# Designing a minibinder against a Cocleimonas TfoX/Sxy regulator

The target is a TfoX/Sxy family transcriptional regulator of competence genes from Cocleimonas.

Target sequence: MSVSAEYLAYIQDLLCDVPDVSVKAFFGGKSLRSRYRVSPEGEYQEQLEEIQFAMIIDDVLYFVVDDQSRPKYETLGMTPFEYEKKTGTVKVRKFYTAPESCFEDQDVMHEWAKEALQAASRSQ

Starting binder sequence: SEVERRVQQFEERARRHLRLGERVYDIVVNDPSPERRIRVAREFYALAARMQAEVDDFIANNPLTQRQQDRLDTILLFADQVLPYLRGFFARQ

Computed backbone of the complex, before any changes:
């Protein structure tokens, strides 16, 4: 939890170029949202409702993906959020671990976060 | 289709649970009354557990497309986060 607050602050700093990022706590994690969508041309467009583009669970950042963006994550070896239930592992294919390069360069983090918001915008 | 309509119904229900859960989380963390925190937590635990059970049963008994499965797995994420958190909360009471 103190480590979680520290991690959240670190992620928020890296996301500084994403407009209007808000954080909602939910049981066990944090939802990252924006009131901006991203058009097919890659432009930020303000809208009335917040859209979730990421989440943090156990100090791991996950981005929203869709069928269009998921292959890029898989090519880099990123994996979906997983949890165990009695019938086996559930893979939550809407959320993939953020690529490691995001944490090395703020501009890289912005590019991947923007793509995640674009993917979320396509699903809206 | 009938399967798609039921998936949509689960999604609508999940959205309502998400909104309620945001308020419940605030109460569980911030309300000054231990009795109210416990009561609200227990009520929400029951709702989340029932939804998990109903979605699990639906998955087990219906043919689903990959997209339908993905949508239901996203719904189940809520229960996976809610139930262990609240079990921990109850254990600390």
């Amino acid at each position: 939890m103190s480590v979680s607050a520290e991690y959240l602050a670190y992620i928020q700093d890296l996301l500084c170029d994403v407009p209007d990022v808000s954080v909602k706590a939910f049981f066990g994690g944090k939802s990252l949202r924006s009131r901006y969508r991203v058009s097919p041309e890659g432009e930020y467009q303000e809208q009335l409702e917040e859209i979730q583009f990421a989440m943090i669970i156990d100090d791991v950042l996950y981005f929203v993906v869709d069928d269009q963006s998921r292959p890029k994550y898989e090519t880099l070896g990123m994996t979906p959020f997983e949890y165990e239930k009695k019938t086996g592992t559930v893979k939550v294919r809407k959320f993939y671990t953020a690529p490691e390069s995001c944490f090395e360069d703020q501009d890289v983090m912005h590019e991947w976060a923007k793509e995640a918001l674009q993917a979320a915008s396509r699903s809206q | 289709s009938e399967v798609e309509r039921r998936v949509q119904q689960f999604e609508e229900r999940a959205r309502r649970h998400l909104r309620l859960g945001e308020r419940v989380y605030d109460i569980v963390v911030n309300d000054p009354s231990p009795e109210r925190r416990i009561r609200v937590a227990r009520e929400f635990y029951a709702l989340a557990a029932r939804m998990q059970a109903e979605v699990d049963d639906f998955i087990a008994n219906n043919p689903l497309t990959q997209r339908q499965q993905d949508r239901l797995d996203t719904i189940l994420l809520f229960a996976d986060q809610v139930l262990p958190y609240l079990r921990g909360f109850f254990a600390r009471q």

All structures here are predicted, and every effect on binding is computed from the modelled interface rather than measured.

## p.Val82Ile + p.Leu86Asn

What happens when binder helix 3 takes isoleucine at 82 and asparagine at 86? The design scores far below the starting sequence, which remains the parent sequence. Both original side chains rest against target Phe27, and the mutant cannot be placed reliably. A polar amide may suit this greasy patch poorly, though either mutation could be responsible.

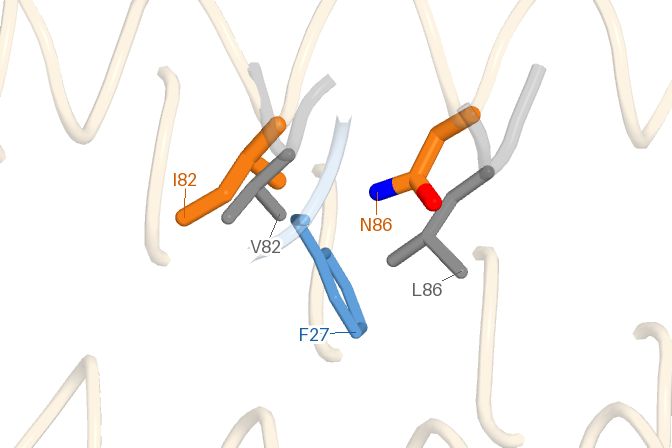
Binder mutations p.Val82Ile + p.Leu86Asn beside target Phe27, with old side chains gray, new ones orange and target residues blue. These views use one predicted model apiece and draw its polar contacts as dashes; the discussion ignores those that don't recur across predictions.

## p.Leu18Thr + p.Gln81Lys

How does the binder fare with threonine in helix 1 and lysine in helix 3? The predicted effect is neutral, so the parent sequence stays. Neither residue at 18 touches the target consistently. Lys81 keeps glutamine's contacts with target Phe26 and Ile57 and adds Phe27 and Phe81, while binder Val24 loses target Phe27. Additional contacts need not raise a score.

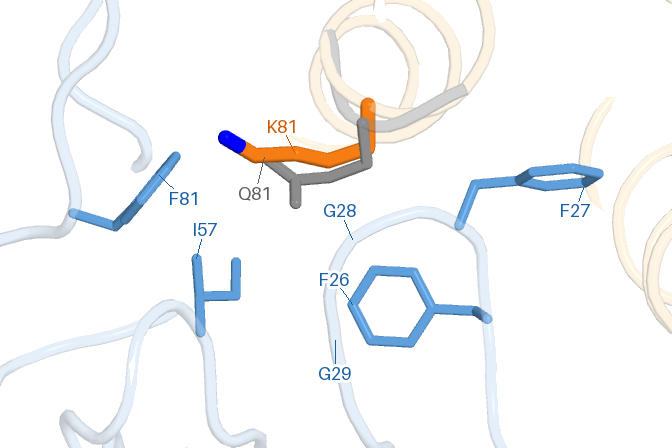
Mutation p.Gln81Lys with target Phe26, Phe27, Ile57 and Phe81.

## p.Gly21Leu + p.Leu77Ile + p.Leu86Arg

What if helix 1 gains a leucine while helix 3 takes isoleucine and arginine? The predicted effect is strongly negative, and nothing is kept. Originally, binder Gly21 grazes target Phe27, binder Leu86 leans on that ring, and binder Leu77 sits among target Met55, Phe81, Val92 and Phe95. No dependable complex emerges, so crowding or buried charge near Phe27 is only a guess.

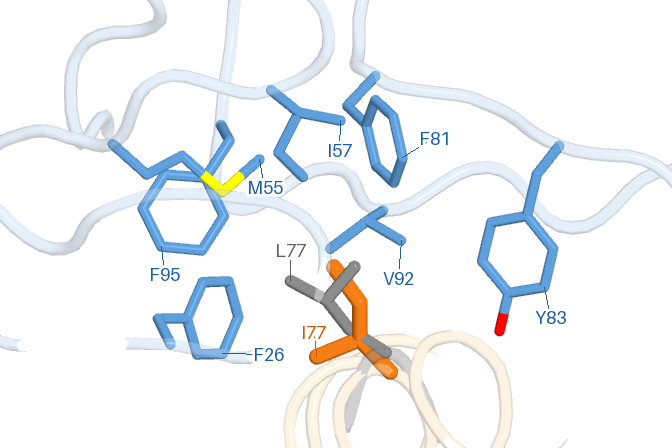
Mutation p.Leu77Ile among target Met55, Phe81, Val92 and Phe95.

## p.Gln66Phe + p.Leu77Ile + p.Asp80Asn

Where do these three helix 3 mutations leave the design? It scores below the parent sequence and is dropped. Binder Phe66 lies against target Arg93, which glutamine only brushes, and binder Asn80 stays on target Tyr83. Binder Ile77 loses target Met55, perhaps because branching near the backbone shortens its reach. A new backbone hydrogen bond from binder Asp73 to target Tyr83 does not rescue the combination.

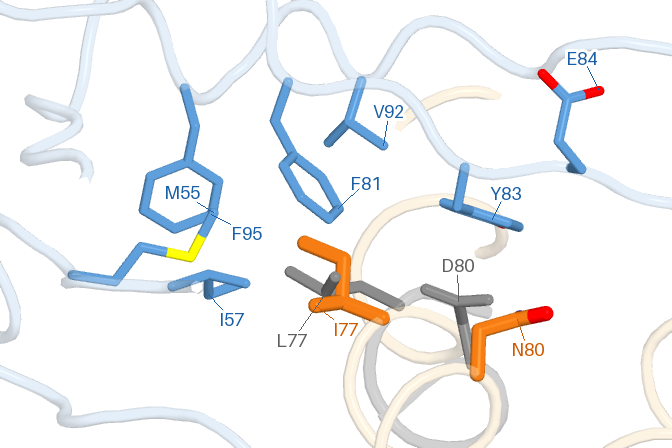
Mutations p.Leu77Ile + p.Asp80Asn with target Met55, Phe81, Tyr83, Val92 and Phe95.

## p.Thr74Ala + p.Val82Pro

What do alanine and proline do in helix 3? Together they score far below the parent sequence, which stands. Binder Thr74 skims target Val92 and Lys94, and binder Val82 meets target Phe27, but the mutant's placement is uncertain. Proline lacks the amide hydrogen that helical hydrogen bonding needs, so it may distort the helix.

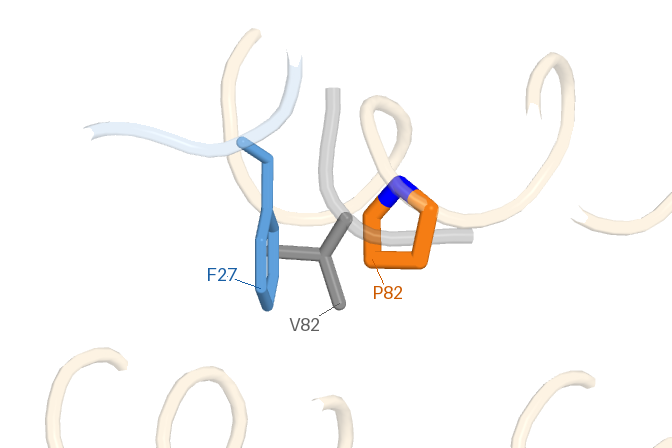
Mutation p.Val82Pro beside target Phe27.

## p.Asp70Ser + p.Gln81Met

Suppose helix 3 takes serine and methionine: what follows? The design scores about level with the parent sequence and is not adopted. Binder Ser70 still touches target Arg93 but forfeits the salt bridge. Binder Met81 adds target Phe27 and Gly28 to Phe26 and Ile57. Binder Leu77 now reaches target Tyr83, while binder Asp80 hydrogen-bonds to that tyrosine and pairs with target Lys85. Gains and losses may cancel.

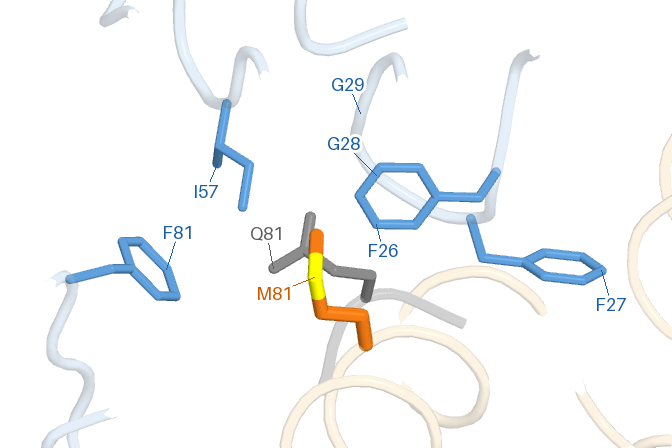
Mutation p.Gln81Met with target Phe26, Phe27, Gly28 and Ile57.

## p.Leu18Trp + p.Asp73Leu + p.Tyr85Thr

What comes of tryptophan in helix 1 with leucine and threonine in helix 3? The predicted effect is large and negative, and all three are discarded. In the parent sequence, Leu18 has no consistent partner, Asp73 touches target Val90, and Tyr85 touches target Phe27. Losing that aromatic pairing could matter, but there is no trustworthy mutant complex to show it.

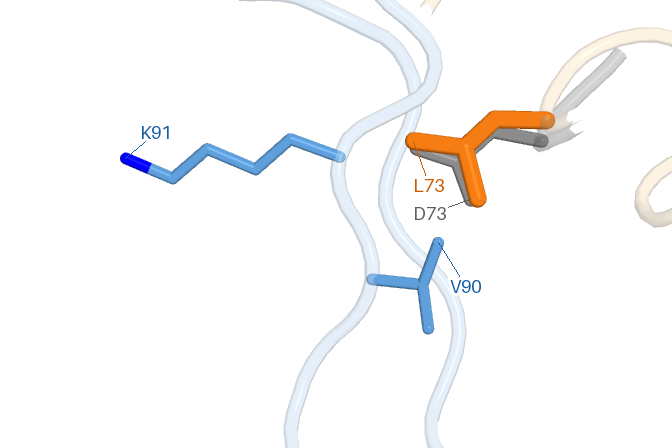
Mutation p.Asp73Leu near target Val90 and Lys91.

## p.Leu76Pro + p.Gln81Met

How does methionine at 81 perform alongside proline at 76? This pair scores far below the parent sequence and is set aside. Beforehand, binder Leu76 brushes target Tyr83 and Lys85, and binder Gln81 meets target Phe26 and Ile57; afterward, no convincing arrangement is found. Since Met81 is tolerated alongside Ser70, proline within helix 3 is the likelier cause.

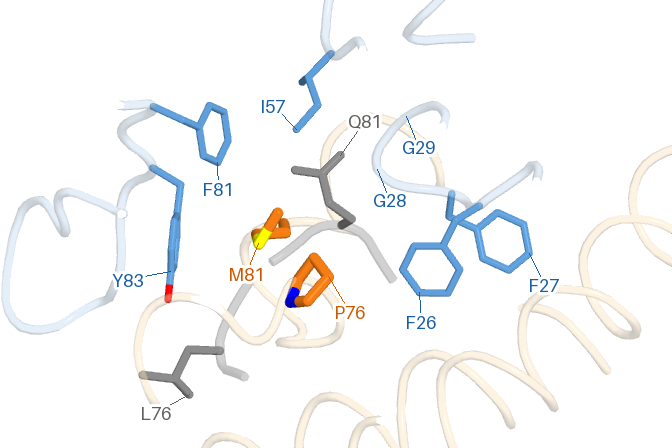
Mutations p.Leu76Pro + p.Gln81Met with target Phe26, Phe27, Ile57 and Tyr83.

## p.Tyr25Phe + p.Phe44Leu + p.Leu76Phe

What does a hydrophobic replacement in each helix bring? A strongly negative predicted effect leaves the parent sequence in place. Binder Tyr25 originally contacts target Ala25 and Phe27, binder Phe44 also meets Phe27, and binder Leu76 lies at the interface's edge. Reshaping the surroundings of target Phe27 may be costly, although the mutant docks too uncertainly to tell.

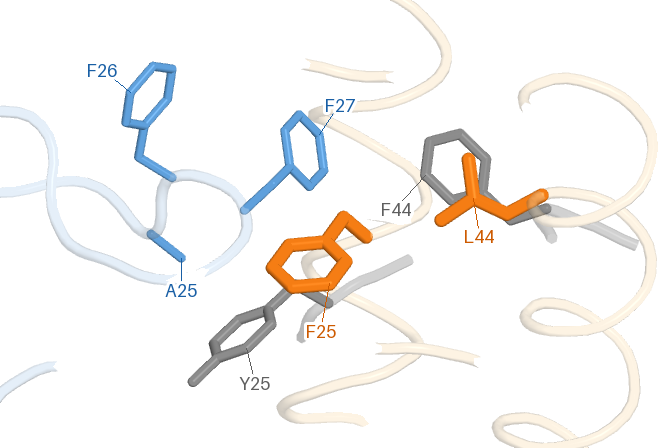
Mutations p.Tyr25Phe + p.Phe44Leu beside target Ala25, Phe26 and Phe27.

## p.Tyr25Glu + p.Ser33Asp + p.Leu77Met

What about acidic residues in helix 1 and a loop, with methionine in helix 3? The predicted effect is positive, and this design becomes the parent sequence. Binder Glu25 retains target Ala25 and Phe27 and adds hydrogen bonds to the backbone of Phe26 and Phe27, a natural role for a carboxylate. Flexible Met77 keeps leucine's hydrophobic partners and also reaches target Phe26. Binder loop position 33 makes no lasting contact either way.

Elsewhere, binder Leu18 and Phe78 gain target Phe26, binder Tyr85 gains target Gly28, and binder Val24 and Leu86 release target Phe27. Glu25 and Met77 are plausible contributors, but neither is tested alone.

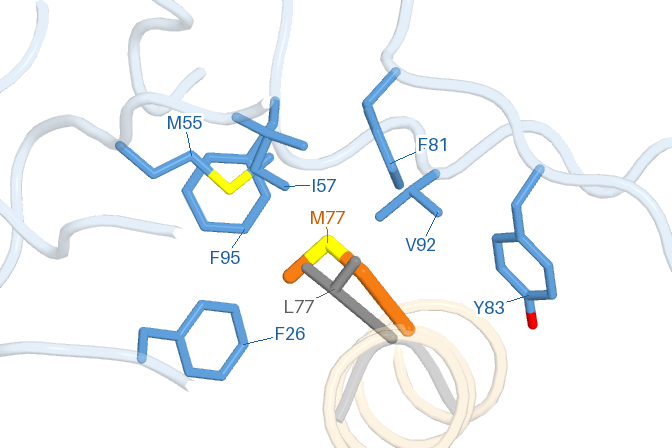
Mutation p.Leu77Met among target Phe26, Met55, Phe81, Val92 and Phe95.

## p.Gln66Arg + p.Asp80Ser

Does shifting helix 3 toward positive charge matter? The score is essentially unchanged, and the parent sequence is retained. Where glutamine grazes target Arg93, Arg66 brings a like charge close. Binder Ser80 preserves contact with target Tyr83, and binder Leu18 slips off target Phe26. Any repulsion is apparently mild or offset.

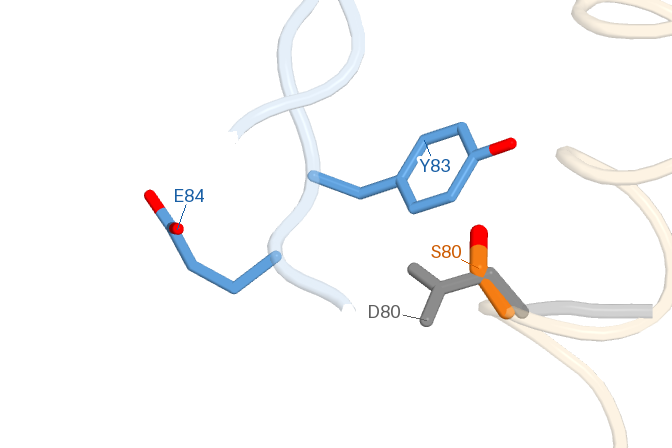
Mutation p.Asp80Ser beside target Tyr83 and Glu84.

## p.Asp73Asn + p.Gln81Met

What happens when methionine at 81 comes with asparagine at 73? The design scores above the parent sequence and replaces it. Binder Asn73 stays on target Val90 and hydrogen-bonds to the backbone of Lys91, possibly because its amide can donate where aspartate cannot. Binder Met81 holds target Phe26 and Ile57 and adds Met1, all hydrophobic partners.

Target Tyr83 also gains packing and a backbone hydrogen bond from binder Met77, plus a hydrogen bond from binder Asp80. Earlier designs with Met81 show no improvement, so the benefit may depend on Asn73 or the changed background.

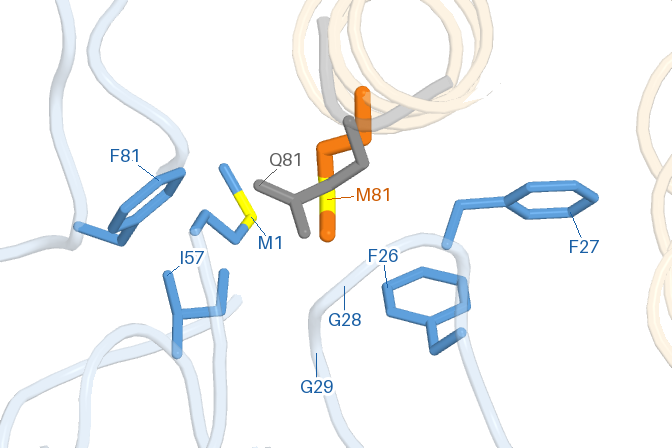
Mutation p.Gln81Met with target Met1, Phe26, Phe27 and Ile57.

## p.Asp56Gly + p.Met77Ile

How do glycine in helix 2 and isoleucine in helix 3 compare with this parent sequence? They score below it and are not kept. Binder Gly56 gives up the salt bridge to target Lys85. Binder Ile77 retains target Met55, Phe81, Tyr83 and Val92 but loses Phe26, Phe95 and the backbone hydrogen bond to Tyr83. Lost charge pairing and shorter reach could both contribute.

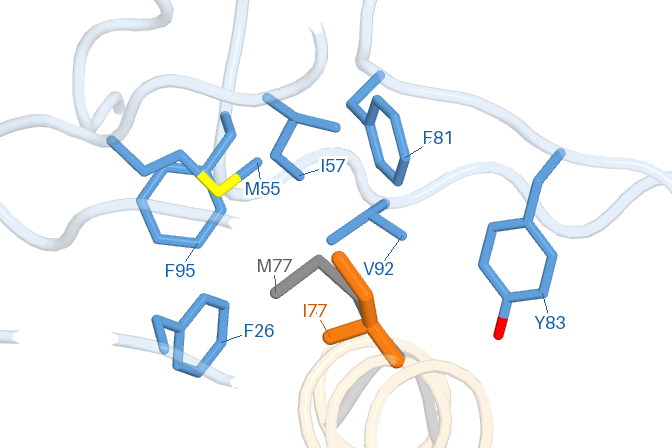
Mutation p.Met77Ile among target Phe26, Met55, Phe81, Tyr83, Val92 and Phe95.

## p.Asp70Tyr + p.Leu76Ile

What results from tyrosine at 70 and isoleucine at 76? The predicted effect is negative, so the parent sequence continues. Binder Tyr70 rests on target Arg93 without aspartate's salt bridge, though it also removes a like charge near target Asp67. Binder position 76 remains peripheral, and binder Met77 loses its backbone hydrogen bond to target Tyr83. Because the Ser70 design loses the same bridge and stays level, that loss may not be the whole explanation.

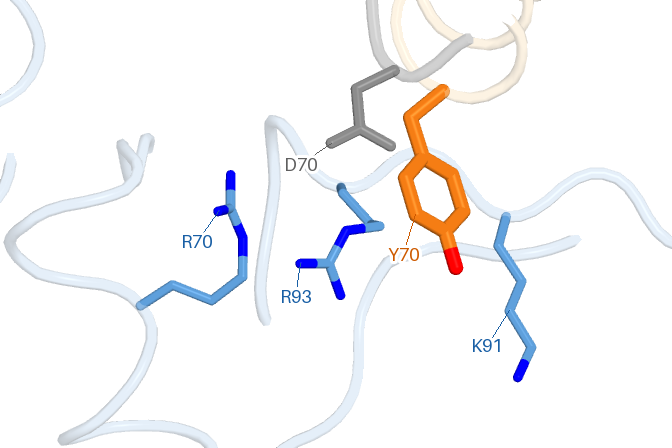
Mutation p.Asp70Tyr near target Arg70, Lys91 and Arg93.

## p.Asp56Met + p.Met77Asn

What if position 56 turns hydrophobic and 77 turns polar? The design scores below the parent sequence and goes no further. Binder Met56 touches target Lys85, as binder Leu76 now does, but the salt bridge from 56 disappears. Binder Asn77 keeps its backbone hydrogen bond to target Tyr83 while losing Phe26, Met55 and Phe95. A short amide probably fills this hydrophobic site poorly.

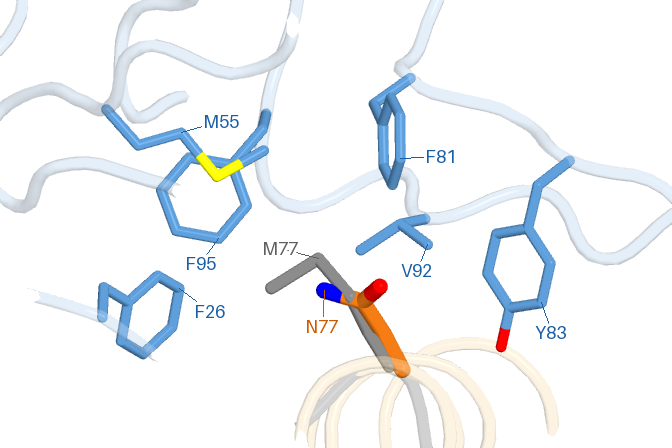
Mutation p.Met77Asn with target Phe26, Met55, Tyr83 and Phe95.

## p.Gly21Pro + p.Leu76Met + p.Val82Gly

How does proline in helix 1 combine with methionine and glycine in helix 3? Their predicted effect is negative, and the parent sequence holds. Binder Pro21 presses more closely on target Phe27, Gly82 scarcely reaches it, and binder Met76 stays marginal. Binder Glu22 and Glu25 gain target Phe26, but binder Phe78 and Tyr85 lose target Phe27 and Gly28 respectively, and Met77's backbone hydrogen bond disappears. Removing valine may loosen the fit of helix 3.

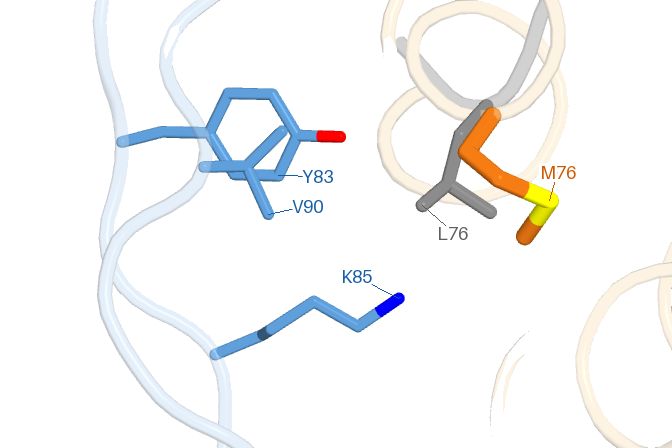
Mutation p.Leu76Met beside target Tyr83, Lys85 and Val90.

## What does this target want from a binder?

The best design carries p.Tyr25Glu + p.Ser33Asp + p.Asp73Asn + p.Leu77Met + p.Gln81Met. It scores far above the start, with a confidently predicted interface.

Final sequence: SEVERRVQQFEERARRHLRLGERVEDIVVNDPDPERRIRVAREFYALAARMQAEVDDFIANNPLTQRQQDRLNTILMFADMVLPYLRGFFARQ

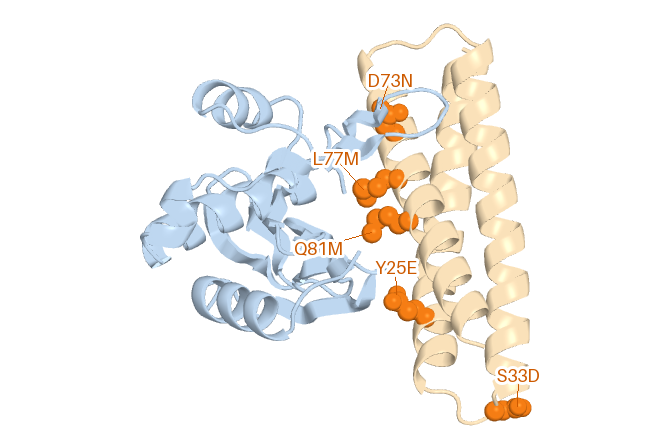
The final complex, with the target pale blue, the binder pale orange and side chains that differ from the start as orange spheres.

The predictions favor surrounding target Phe26 and Phe27 with hydrophobic side chains, supplied by binder Phe44, Phe78, Met81, Val82 and Tyr85. At binder position 77 they favor long, flexible methionine, spanning target Phe26, Met55, Phe81, Tyr83, Val92 and Phe95.

Around this core, the preferred model has binder Glu25 and Asn73 hydrogen-bonding to the target backbone, and binder Asp80 engaging target Tyr83 and Lys85. Binder Glu22, Asp56, Arg67 and Asp70 form salt bridges with target Arg33, Lys85, Asp67 and Arg93, respectively.

The predictions disfavor designs with helical prolines, isoleucine or asparagine at 77, polar residues at 86, smaller side chains at 44, 82 or 85, or no acid at 56. Because every design changes several residues together, these preferences remain inferences.